Biochemist: The target is an SH3 domain of human peripheral-type benzodiazepine receptor-associated protein 1: ARIQVFLARYSYNPFEGPNENPEAELPLTAGEYIYIYGNMDEDGFFEGELMDGRRGLVPSNFVERVSD

The starting design is a 93-residue minibinder: SLASLLARERALMRELYDKLMSRGDLFSEERLRRYAEFYERLMPDPFPAFYVGARKALRQGAREKGVDVDEFVAELNAIFDAFMAVSAERARQ

Predicted structure:
Amino acid sequence: ARIQVFLARYSYNPFEGPNENPEAELPLTAGEYIYIYGNMDEDGFFEGELMDGRRGLVPSNFVERVSD
Amino acid sequence: SLASLLARERALMRELYDKLMSRGDLFSEERLRRYAEFYERLMPDPFPAFYVGARKALRQGAREKGVDVDEFVAELNAIFDAFMAVSAERARQ
Repeated sequence: ARIQVFLARYSYNPFEGPNENPEAELPLTAGEYIYIYGNMDEDGFFEGELMDGRRGLVPSNFVERVSD
Repeated sequence: SLASLLARERALMRELYDKLMSRGDLFSEERLRRYAEFYERLMPDPFPAFYVGARKALRQGAREKGVDVDEFVAELNAIFDAFMAVSAERARQ
């Protein structure tokens, strides 16, 4: 499976919004690295994994691919 | 200025909220009530998590009703992208 490294552009707290399943999403801290698996889903989310191993959904527009 | 950037964020979030509500028929009564409760927090201090959650609910409701919302969501995303750009600029100040 394709795995890419992204950087959180913006902090994100899924529990602040009207999200009905916020526990399936990853809270993000701006500047942290995130592993992204596969491609964007139909709702605009990626499947991601934080450096500490927590996995969950990540809104695609809150992260940017690390270029090298 | 910081004040002008915040005013711009507020205007963009108001525009986004109003556009979402123009298709309020795609949300349940409970979701609409919840969004109205969020409105009081969003207008003075906008935050992007509202749109992330509302967009997912919009797509869910559209799928349930067999309605194609791709063009509508693209229009919403354009407003949201502008909001995020202003928000990021203000955060750099």

What does the site look like?

Structural biologist: Target Y12, F45, P59 and F62 form a hydrophobic patch under the binder's third helix. Beside it, a target loop presents P18 and E20 to the second helix, and another carries the acidic E42 and D43. All structures and binding effects here are computed, not measured.

Biochemist: How does the binder mutant F38S/F83H fare?

Structural biologist: It is favored by the calculation and becomes the current lead. In helix 2, F38 lies against target G17 and P18, while the smaller serine reaches only P18. Position 83 makes no lasting contact. Binder Q60 and N77 gain hydrogen bonds to target D43 and N61, respectively, but neither swap can take sole credit.

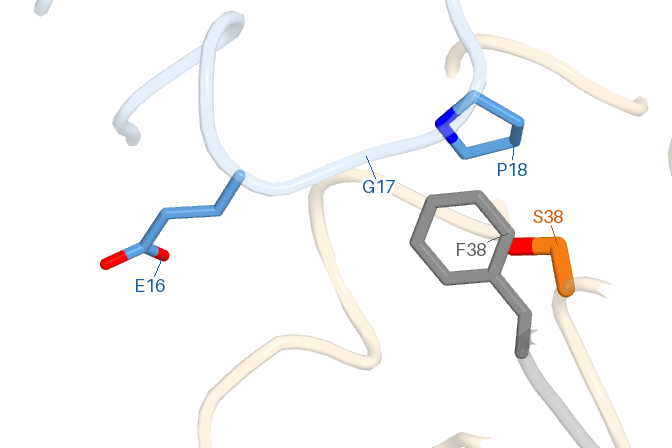
F38S beside target E16, G17 and P18, with the old side chain gray, the new one orange and target residues blue. Only one of the repeated predictions is pictured each time, with dashes for its possible hydrogen bonds; the text counts only contacts that most of the models share.

Biochemist: What about A49N/R59K/A78R?

Structural biologist: It is predicted to be tolerated, without gain, so the lead stays. N49 trades contact with target E16 for hydrogen bonds to the backbone of N13 and P14. K59 still meets target D43, and position 78 remains uninvolved. Helix 2 loses contacts with target P18, perhaps offsetting the new bonds.

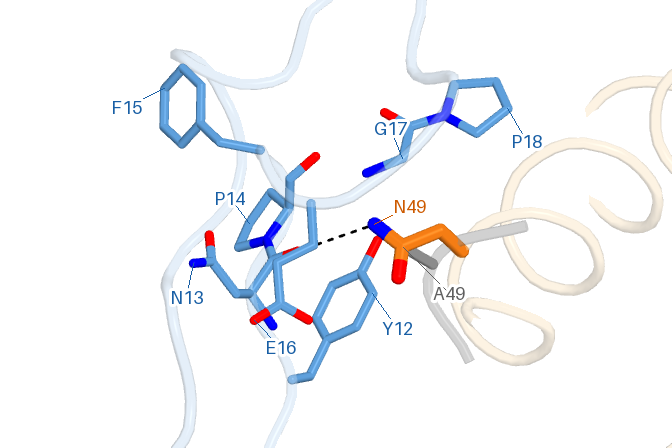
A49N alongside the target stretch from Y12 to P18.

Biochemist: And V52L/G53L, in helix 3?

Structural biologist: That pair underperforms badly in silico. V52 touches the whole hydrophobic patch, whereas leucine misses target F45. L53 puts a side chain against target P18 and E20, and helix 2 loses contacts with P18. Probably the added bulk fits poorly, though either swap could be responsible.

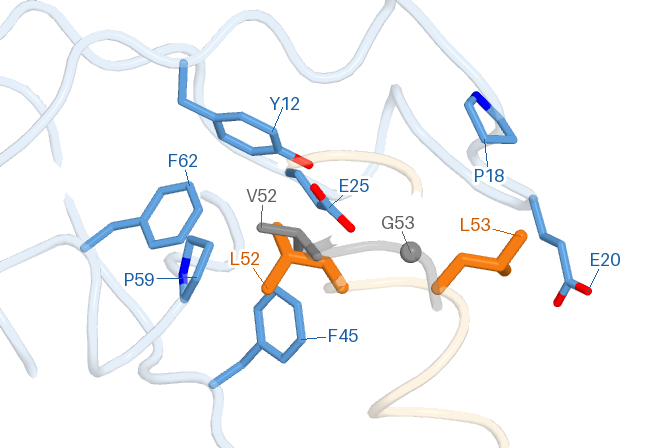
V52L/G53L among target Y12, P18, E20, F45, P59 and F62.

Biochemist: What does R55Q do?

Structural biologist: It is predicted to be advantageous and joins the lead. The arginine's hydrogen bond to target N61 gives way to a glancing contact, while binder R59 gains contact with target G44. These changes don't readily explain the benefit.

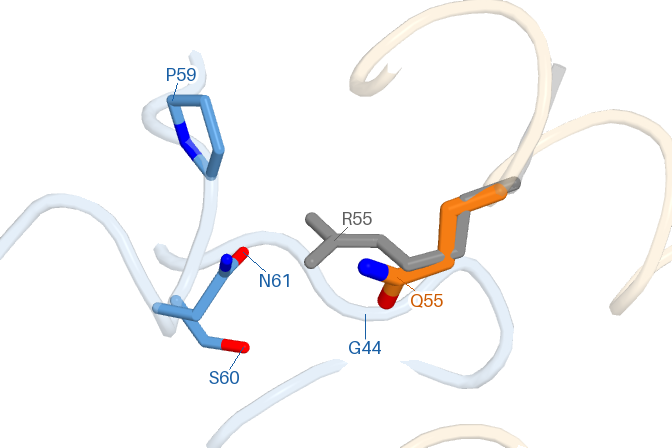
R55Q near target G44, P59, S60 and N61.

Biochemist: How about D81E, in helix 4?

Structural biologist: The calculation is indifferent, and the lead is unchanged. Either acid forms a salt bridge with target R9 and a hydrogen bond with Y10, so the extra length seems unimportant.

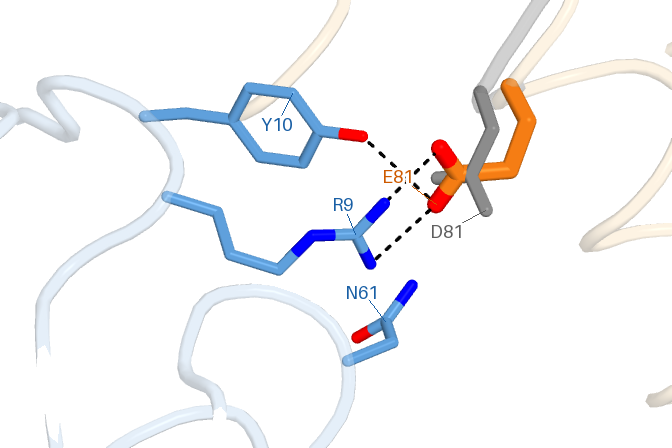
D81E with target R9, Y10 and N61.

Biochemist: And F47L?

Structural biologist: It comes out level in silico and is not kept. In the current lead this helix 3 position has no steady hold on the target, and leucine adds none.

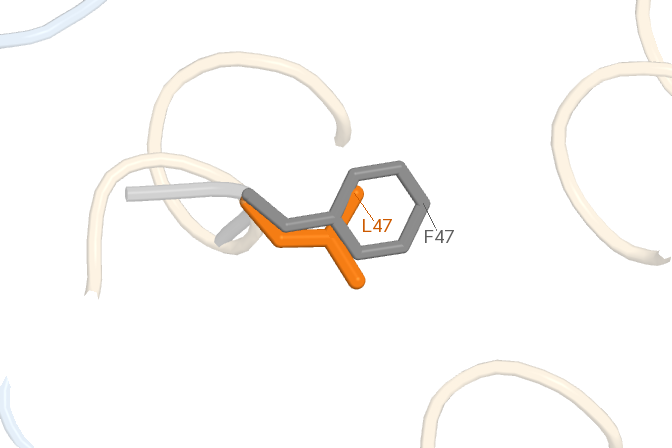
F47L, with no target residue near enough to draw.

Biochemist: What happens with Y35I/N77D?

Structural biologist: The calculation strongly disfavors it. Y35 rests on target P18, which isoleucine only grazes. D77 keeps the hydrogen bond to target N61 but brings a negative charge toward an already acidic domain. Binder R31 also loses its salt bridge to target E20. This mutant cannot separate the two swaps.

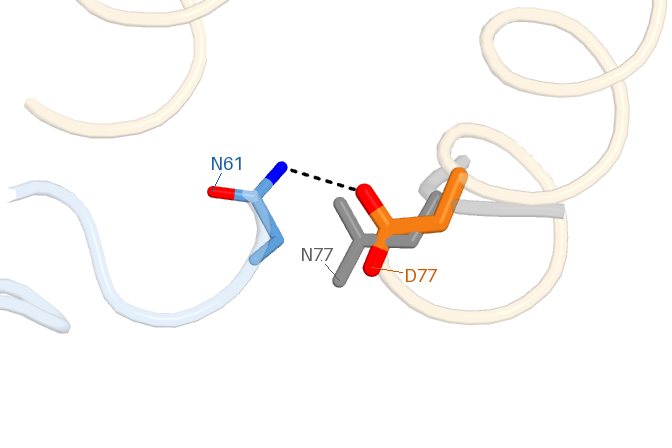
N77D next to target N61.

Biochemist: And Y51T?

Structural biologist: It is predicted to be severely damaging, and the binder can no longer be placed reliably. Y51 only brushes target N61, so its ring may instead support the binder's own structure around helix 3.

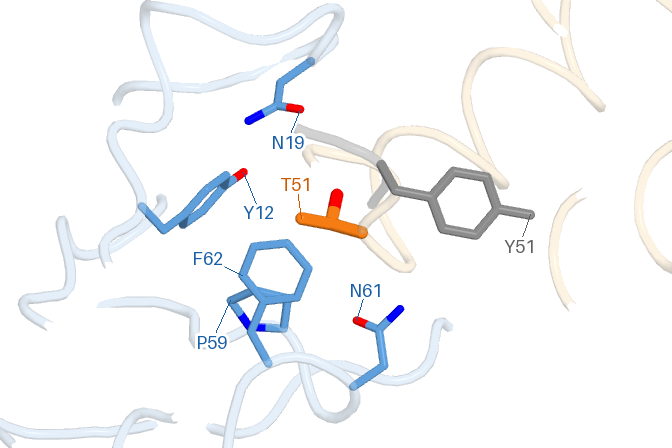
Y51T, with the old binder overlaid on the new pose, near target Y12, N19, P59, N61 and F62.

Biochemist: Where does D25E/R31A/A49N land?

Structural biologist: It underperforms the current lead in silico. Alanine removes the salt bridge from R31 to target E20, and binder E30 now sits near that acid. N49 hydrogen-bonds to the backbone of target N13, while loop position 25 stays out of the interface. Since A49N also appears in a tolerated mutant, I suspect the lost charge pairing.

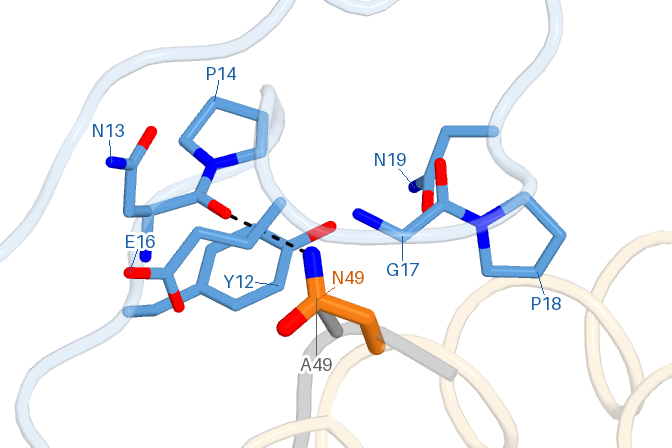
A49N beside target Y12, N13, E16 and G17.

Biochemist: What of Y35I/N77D/D81E?

Structural biologist: This is heavily disfavored by the calculation. Here I35 does rest on target P18, while D77 scarcely reaches target N61. E81 preserves the links to target R9 and Y10 but does not rescue the other two swaps.

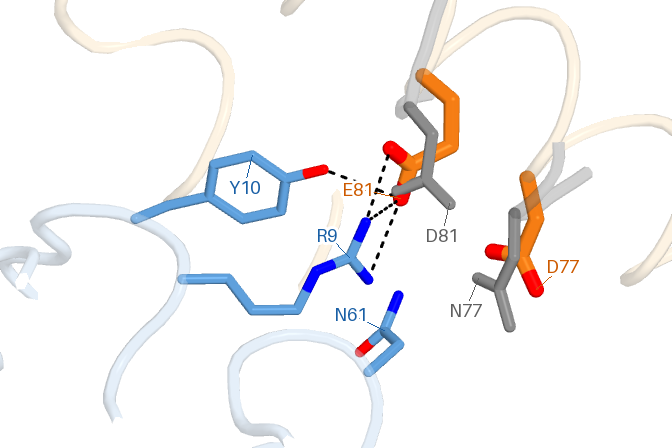
N77D/D81E facing target R9, Y10 and N61.

Biochemist: And S4A/P46K/D81E?

Structural biologist: It outperforms the current lead in silico, so all three swaps carry forward. Position 4, in helix 1, is off the interface, K46 lies against target E16 as proline does, and E81 keeps its partners. D81E alone is neutral, which points toward the other swaps. Lysine near an acid is plausibly helpful, but nothing isolates it.

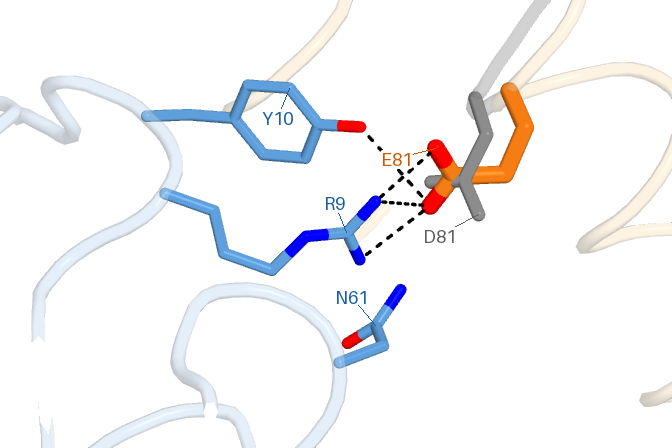
D81E near target R9, Y10 and N61.

Biochemist: What does Q55L give?

Structural biologist: A predicted tie, so glutamine stays. Both side chains merely skim target N61, suggesting that this position needs no polar bond.

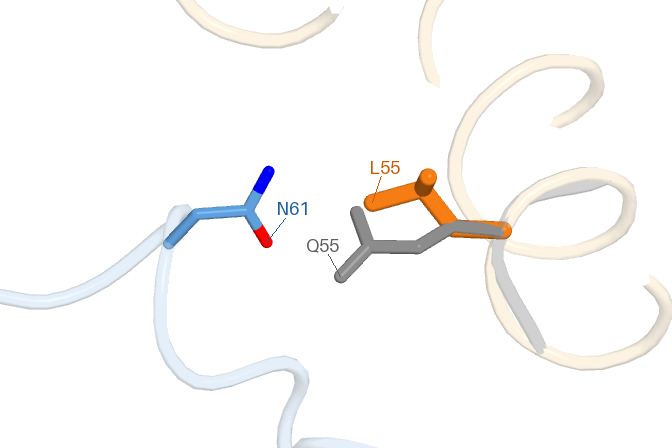
Q55L beside target N61.

Biochemist: How does R31E/V52A compare?

Structural biologist: It is predicted to be damaging. E31 replaces a salt bridge to target E20 with a like charge, although binder R34 picks up that pairing. Alanine still touches target Y12 and F62 but falls short of F45 and P59. Repulsion, poorer filling of the patch or both could explain the loss.

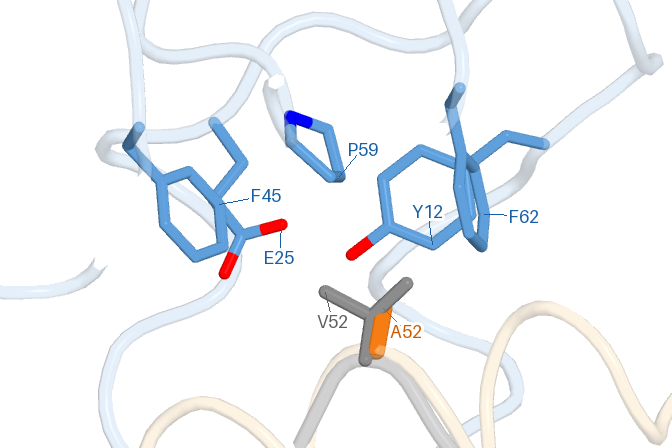
V52A over target Y12, F45, P59 and F62.

Biochemist: And Y35I by itself?

Structural biologist: It is predicted to be tolerated, leaving the lead as it is. Isoleucine maintains the contact with target P18. Although the background now differs, this implicates N77D, alone or in combination, in the large losses of the mutants carrying both.

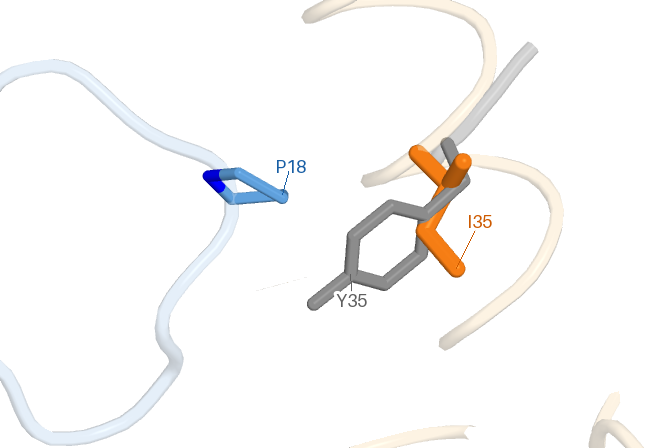
Y35I against target P18.

Biochemist: What about Y35F?

Structural biologist: The calculation has no preference, and tyrosine remains. Phenylalanine also covers target P18, so the hydroxyl looks dispensable.

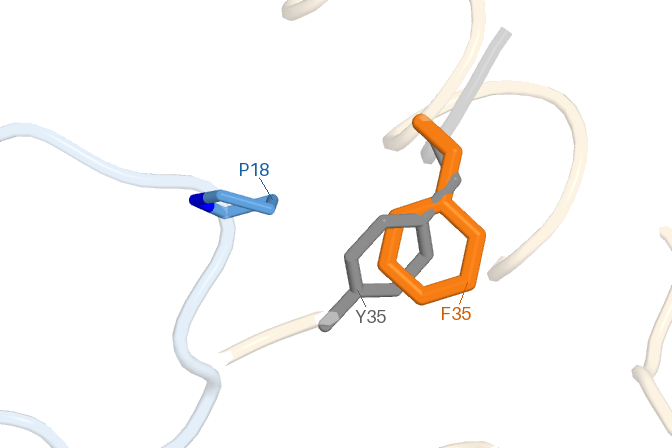
Y35F against target P18.

Biochemist: And N77Q?

Structural biologist: It is neutral in silico and is not adopted. The longer amide retains the hydrogen bond to target N61. That fits the idea that aspartate's trouble is its charge.

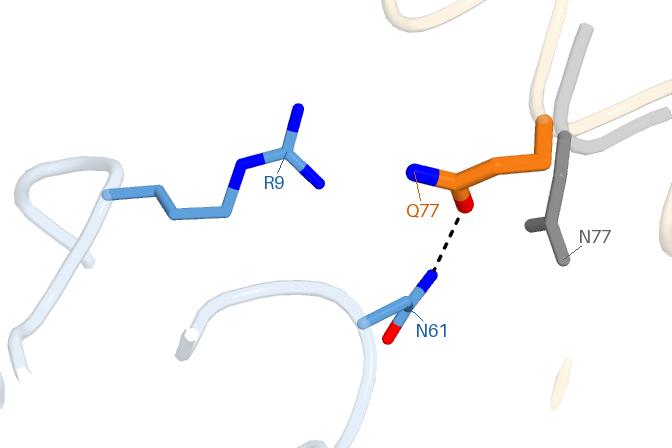
N77Q with target R9 and N61.

Biochemist: How does R34I do?

Structural biologist: It is disfavored by the calculation. R34 hydrogen-bonds to the backbone of target P18 and lies along P18 and E20. Isoleucine hardly reaches the proline, probably lacking the length and polar tip that suit this loop.

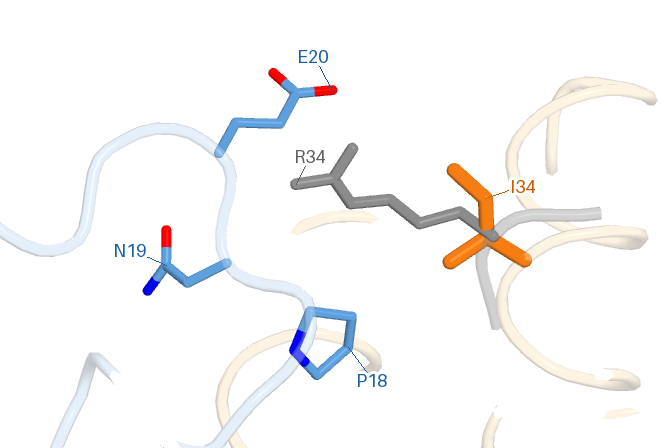
R34I beside target P18, N19 and E20.

Biochemist: Which design comes out best overall?

Structural biologist: The one carrying S4A/F38S/P46K/R55Q/D81E/F83H, which far outperforms the start in silico and has a confidently predicted interface: SLAALLARERALMRELYDKLMSRGDLFSEERLRRYAESYERLMPDKFPAFYVGAQKALRQGAREKGVDVDEFVAELNAIFEAHMAVSAERARQ

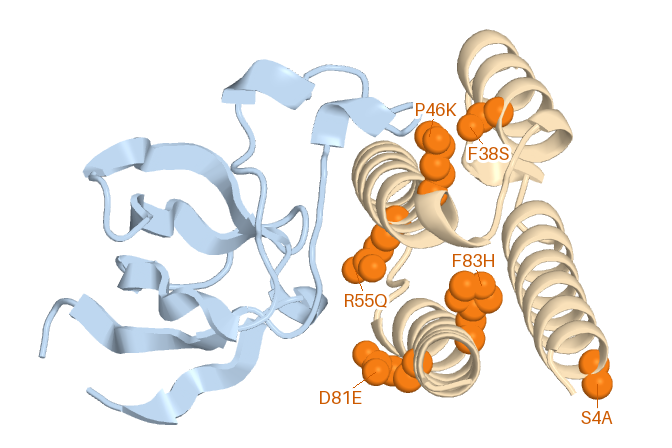
The final complex, with the target pale blue, the binder pale orange and side chains that differ from the start as orange spheres.

Biochemist: So what does this target want from a binder?

Structural biologist: The predictions favor a closely fitted hydrophobic center with complementary charges around it. Binder V52 sits on target Y12, F45, P59 and F62, with G53 close against the neighboring loop. Binder P48, F80 and M84 extend the nonpolar cover across target F62 and Y10. Against target P18, position 35 accepts tyrosine, phenylalanine or isoleucine.

At the rim, the favored design sets R31 and R34 by target E20, K46 by target E16, and R63 by target E42 and D43. Either acid at 81 pairs with target R9, and either neutral amide at 77 suits target N61.

The calculations argue against Y51T and R34I directly. On the less certain evidence of combined swaps, avoid enlarging 52 and 53 together, shrinking 52, removing or reversing the charge at 31, and placing aspartate at 77.